The target was a ubiquitin-like domain-containing protein from Flavobacteriaceae.

Target sequence: MADVTVNFKHPTDGRVISVTLDDSMTGQEVIGELIANEFVPASSEGYNIAIKGGRQLTNGKTLLENEVKDNDTIRVIPATDAGNITF

Starting nanobody binder, numbered sequentially along its chain: EVQLVESGGGLVQTGDSLRLSCAASGSDLDDDIFAWFRQAPGKQRELVARVRSPSFRIYADFAKVRFTISRDTAKQTVYLQMSSLRPEDTAVYYCAVPRHGLWYWGQGTQVTVSS

Co-folded model of the target and the binder:
Amino acid sequence: MADVTVNFKHPTDGRVISVTLDDSMTGQEVIGELIANEFVPASSEGYNIAIKGGRQLTNGKTLLENEVKDNDTIRVIPATDAGNITF
Amino acid sequence: EVQLVESGGGLVQTGDSLRLSCAASGSDLDDDIFAWFRQAPGKQRELVARVRSPSFRIYADFAKVRFTISRDTAKQTVYLQMSSLRPEDTAVYYCAVPRHGLWYWGQGTQVTVSS
Repeated sequence: MADVTVNFKHPTDGRVISVTLDDSMTGQEVIGELIANEFVPASSEGYNIAIKGGRQLTNGKTLLENEVKDNDTIRVIPATDAGNITF
Repeated sequence: EVQLVESGGGLVQTGDSLRLSCAASGSDLDDDIFAWFRQAPGKQRELVARVRSPSFRIYADFAKVRFTISRDTAKQTVYLQMSSLRPEDTAVYYCAVPRHGLWYWGQGTQVTVSS
């Protein structure tokens, strides 16, 4: 396993944080850490994450399996009750 | 109650490296967020880095290339490894822990980088 450094963009206020994390973490584990670090609030609908200008990550796969690269910007996307999960 | 003691600051030259340490004591520290902040003369205190899980380390943009936060849970110690130091890194560096809406701060350690 190896470290990767990425930027997360907040869904509503545009804040960006840089994070160094283990590329063996799954998308779901990453979302859990964003909540635990109070970057985004806990949500019963959950979140998705997507590379800015690119594909949404699969939450059940690791960052390595999702082909995340150093300096990727990842948008945090809240799900909603109204329509189910969007990409 | 959390007590934090920073150490490792000093006078260094541009390009040098320096490692700051933050010794923490208190109960139930394993799930706490630990942060390094810095405050330069005449400026507001600003976040440098933070960590809760050792595998998920958050940095300010200016720090993400040159600084590394790490945590040794067994020693209850948090480190900030600073490399390629520049005069603008001159500041008092503080270790901090947020708990229940309250921030606990150390006394700070001075880092001075000469040109």

Every structure and binding outcome here came from computed predictions, not from measurement.

The first candidate made two replacements in the binder's CDR2, F56W and R57M, and binding was predicted to fall sharply relative to the starting design, which served as the template. Binder F56 had rested against target V19, L21, M25, E33 and L34, a mostly hydrophobic patch. Binder R57 had formed a salt bridge with target D3 and a backbone hydrogen bond with target T20. The candidate could not be placed reliably on the target. Tryptophan's bulk or the lost charge may have been responsible, but the pair could not separate them.

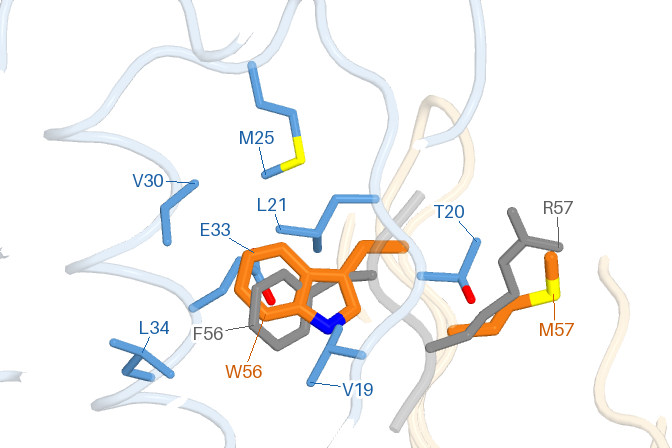
F56W and R57M near target V19, T20, L21, M25 and L34, with old side chains in gray, new ones in orange and target residues in blue. In every panel, a dashed line is a polar contact in that particular model; a bond that most other predictions lack is treated as absent in the text.

With F56G and R57S, predicted binding was greatly reduced, and no dependable complex emerged. Glycine left no side chain to cover the hydrophobic patch, while serine was short and uncharged where arginine had reached target D3. Either loss could have mattered.

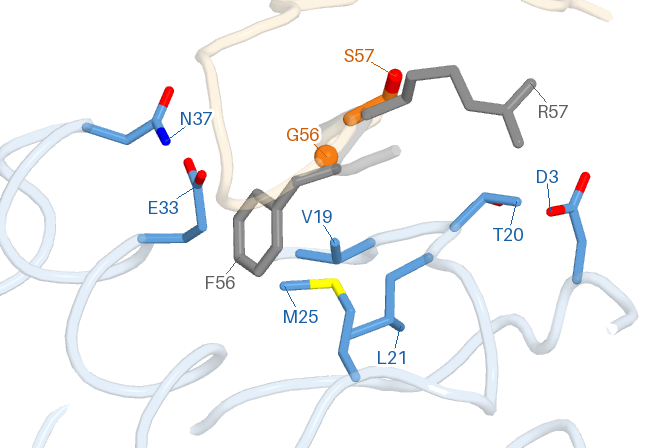
F56G and R57S laid onto the template's pose, near target D3, V19, T20, L21 and M25.

As a result of F56L alone, much of the predicted affinity was lost. Leucine is hydrophobic, yet the candidate had no trustworthy binding position. This suggested that the patch around target V19, L21 and L34 needed the size and flat shape of phenylalanine as well as its nonpolar character.

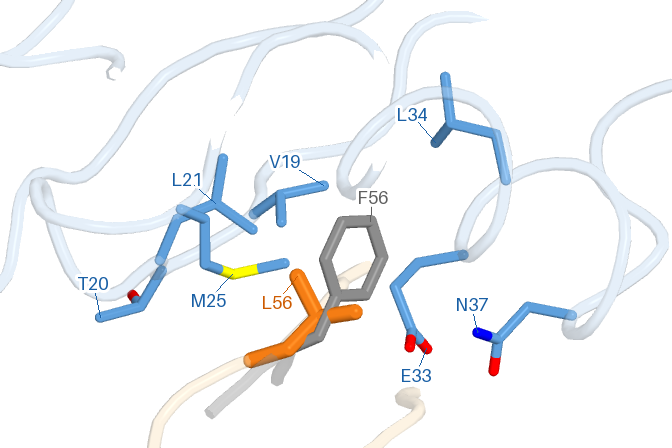
F56L near target V19, L21, M25, E33 and L34.

Once I58N was introduced in CDR2, binding was expected to drop far below the template's. Binder I58 had lain against target I17 and N37, and with asparagine the placement became uncertain. A polar amide of similar size was probably a poor partner for the hydrocarbon side chain of target I17.

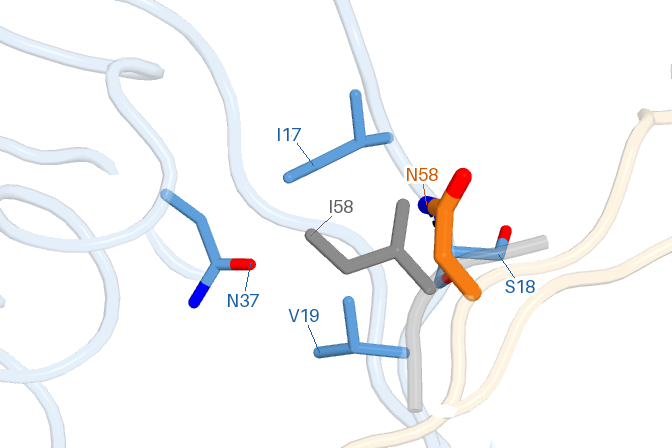
I58N near target I17, S18, V19 and N37.

After R52L and I58E, both in CDR2, modelled binding was much weaker, with no reliable arrangement of the two proteins. Binder R52 had made a salt bridge with target E33 and leaned on target A36. Leucine could not supply that charge, and glutamate brought a negative charge to the position that had faced target I17. The harm could not be assigned to either replacement alone.

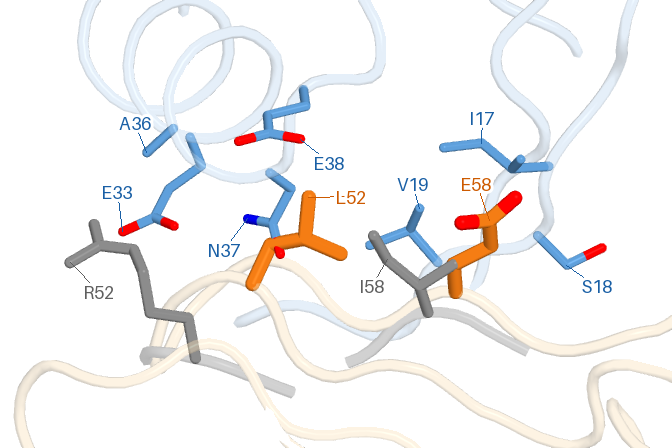
R52L and I58E laid onto the template's pose, near target I17, E33, A36 and N37.

With Y59N in CDR2, predicted affinity was neither gained nor lost to any clear degree. Binder Y59 had hydrogen-bonded to target S18 backbone to backbone, and asparagine kept that bond, which likely explained the tolerance. It also added a hydrogen bond to target T20, and binder R57 settled against T20 too. These extra contacts brought no evident benefit, and the template stayed as it was.

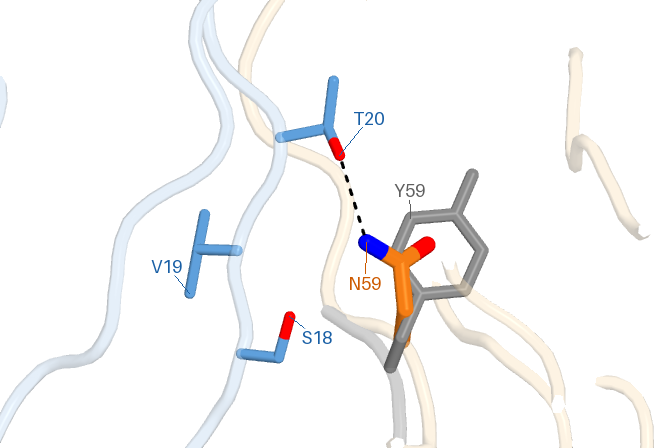
Y59N near target S18, V19 and T20.

The F56M candidate was expected to bind far less well than the template, and its position on the target was unresolved. Methionine is nonpolar and flexible, but like leucine it apparently could not stand in for a rigid ring against target V19, L21, M25 and L34.

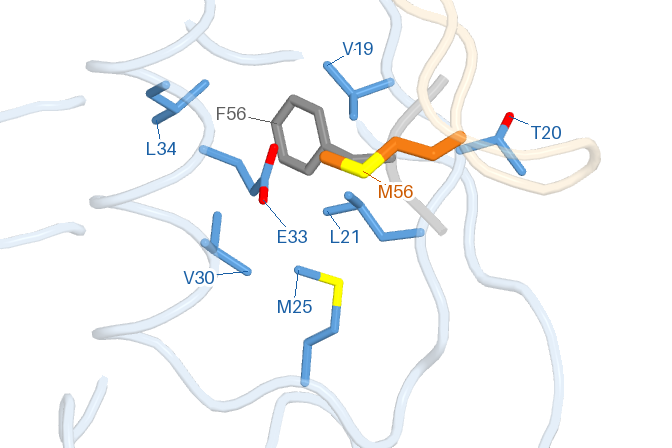
F56M near target V19, L21, M25, E33 and L34.

After R99H in CDR3, predicted binding improved. Neither the arginine nor the histidine made lasting contact with the target, so the contacts did not explain the gain. An indirect effect on the loop was possible. This candidate became the template.

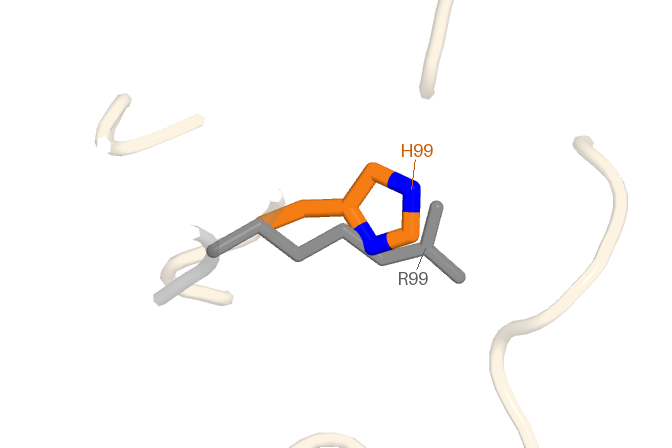
R99H, with no target residue close enough to be drawn.

As a result of R57S, predicted affinity fell steeply. In the template, binder R57 had paired with target D3, bonded to the backbone of target T20 and lain against that residue. With serine, no credible complex was found. Serine has the same backbone groups, so the loss pointed to arginine's charge and reach. It also showed that R57S could have sufficed to spoil the earlier pairing with F56G.

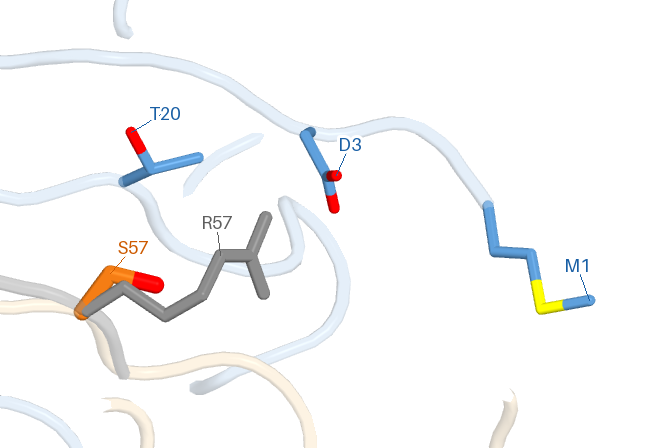
R57S near target M1, D3 and T20.

Once S53I in CDR2 and L102Q in CDR3 were added, binding was expected to increase. Binder S53 had only grazed target E33, whereas isoleucine nestled against it, plausibly using the nonpolar stem of the glutamate. The backbone hydrogen bond between binder S55 and target D22, seen in the starting design, also returned. Binder position 102 had no persistent target contact before or after. The new contacts made S53I the more obvious explanation, but neither replacement was tested alone. Both joined R99H in the template.

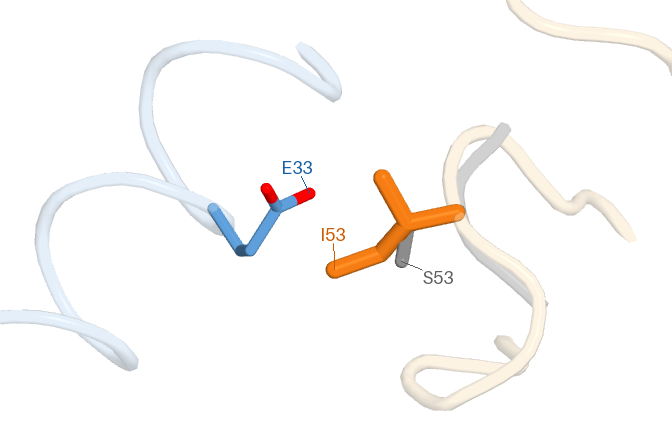
S53I beside target E33.

After H100R in CDR3, computed binding was essentially unchanged. Neither side chain engaged the target consistently, so the added positive charge appeared to have no partner. The template kept H100.

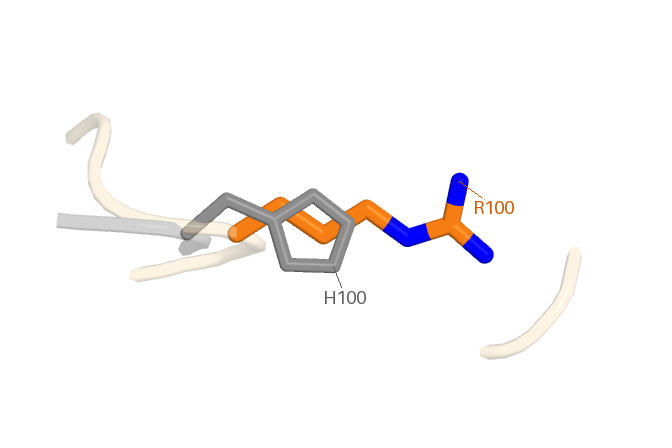
H100R, with no target residue close enough to be drawn.

Combining F56T and R57S cost a great deal of predicted affinity and left the binding position in doubt. In this template, binder F56 touched target N37 as well as its usual patch, an area that the small, polar threonine was unlikely to cover. However, R57S had already been damaging by itself, so the share due to F56T was unknown.

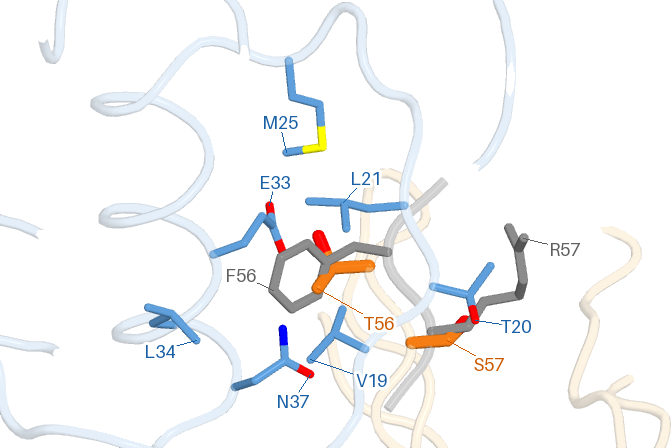
F56T and R57S laid onto the template's pose, near target V19, T20, L21, M25 and L34.

With R57Y, binding was expected to decrease steeply, and the complex could not be modelled with confidence. Tyrosine offered bulk and a hydroxyl group, but no positive charge for target D3. Together with the serine result, this suggested that size alone could not do arginine's job.

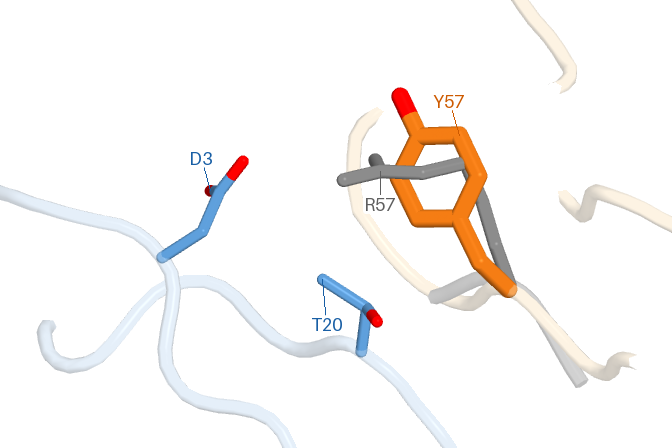
R57Y near target D3 and T20.

After F56R, predicted binding was severely reduced, with no convincing placement on the target. Although acidic target E33 bordered the site, the ring of binder F56 had mainly covered nonpolar side chains. Burying a charged group among them would probably be costly.

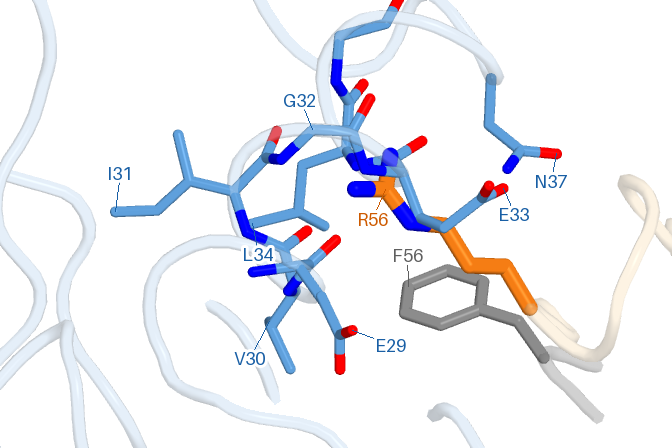
F56R laid onto the template's pose, near target V30, E33, L34 and N37.

As a result of P98R in CDR3, predicted affinity was gained. Binder P98 had made no sustained contact with the target, but arginine formed a salt bridge with E38, in a target loop. Unlike the arginine tried at binder position 100, this one found an acidic partner, which probably accounted for the gain, though removing proline may also have relaxed CDR3. P98R was carried into the template.

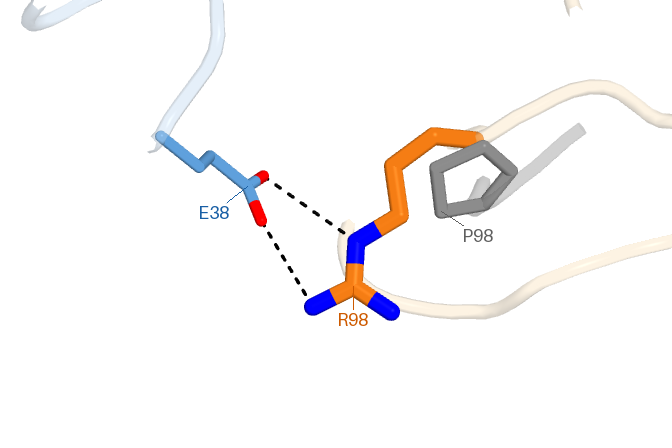
P98R beside target E38.

Once R57F was introduced, binding was expected to decrease relative to the template. Phenylalanine kept the backbone hydrogen bond with target T20 and rested against that residue, but the salt bridge with target D3 was gone. The ring's contact apparently did not make up for the lost charge pair. The decline was milder than with serine or tyrosine, although those had been tried on earlier templates. The template kept R57.

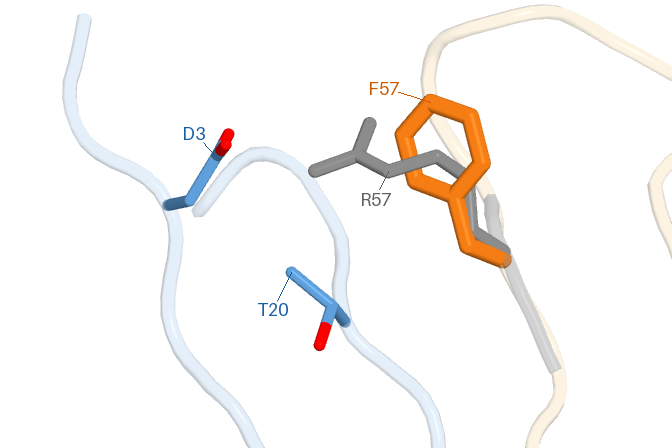
R57F near target D3 and T20.

The best design overall carried S53I, P98R, R99H and L102Q. It was predicted to bind far better than the starting design, with a confidently modelled interface.

Final sequence: EVQLVESGGGLVQTGDSLRLSCAASGSDLDDDIFAWFRQAPGKQRELVARVRIPSFRIYADFAKVRFTISRDTAKQTVYLQMSSLRPEDTAVYYCAVRHHGQWYWGQGTQVTVSS

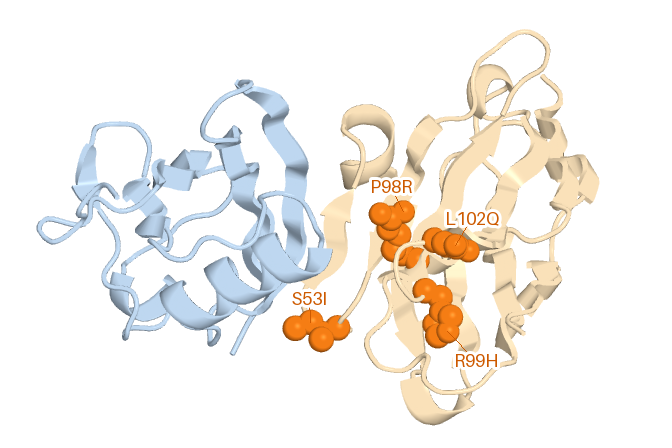
The whole final complex, with the target in pale blue, the binder in pale orange and the side chains that differ from the start as orange spheres.

For this target, the predictions favored an interface carried by the binder's CDR2. Backbone hydrogen bonds ran from binder S55, R57 and Y59 to target D22, T20 and S18. Beside them, the preferred side chains were phenylalanine at binder position 56, over target V19, L21, M25, E33 and L34, and hydrophobic isoleucine at 58, against target I17 and N37. Isoleucine at binder position 53, against target E33, belonged to a favored pair of replacements.

Around this core, the predictions favored arginines that could reach the target's acids: binder R57 for D3, R98 for E38 and, less certainly because it was never replaced alone, R52 for E33. The final model also had binder R50 bonded to the backbone of target N37, binder I33 against target N37 and E38, and binder K64 against target S18, though none of these was varied. H99 was favored for reasons the contacts did not reveal, and binder positions 59 and 100 each tolerated the replacement tried.

The predictions argued against swapping binder F56 even for leucine or methionine, against a polar residue at 58, and against giving up the charge at 57. They also gave no reason to add an arginine where no target acid lay within reach.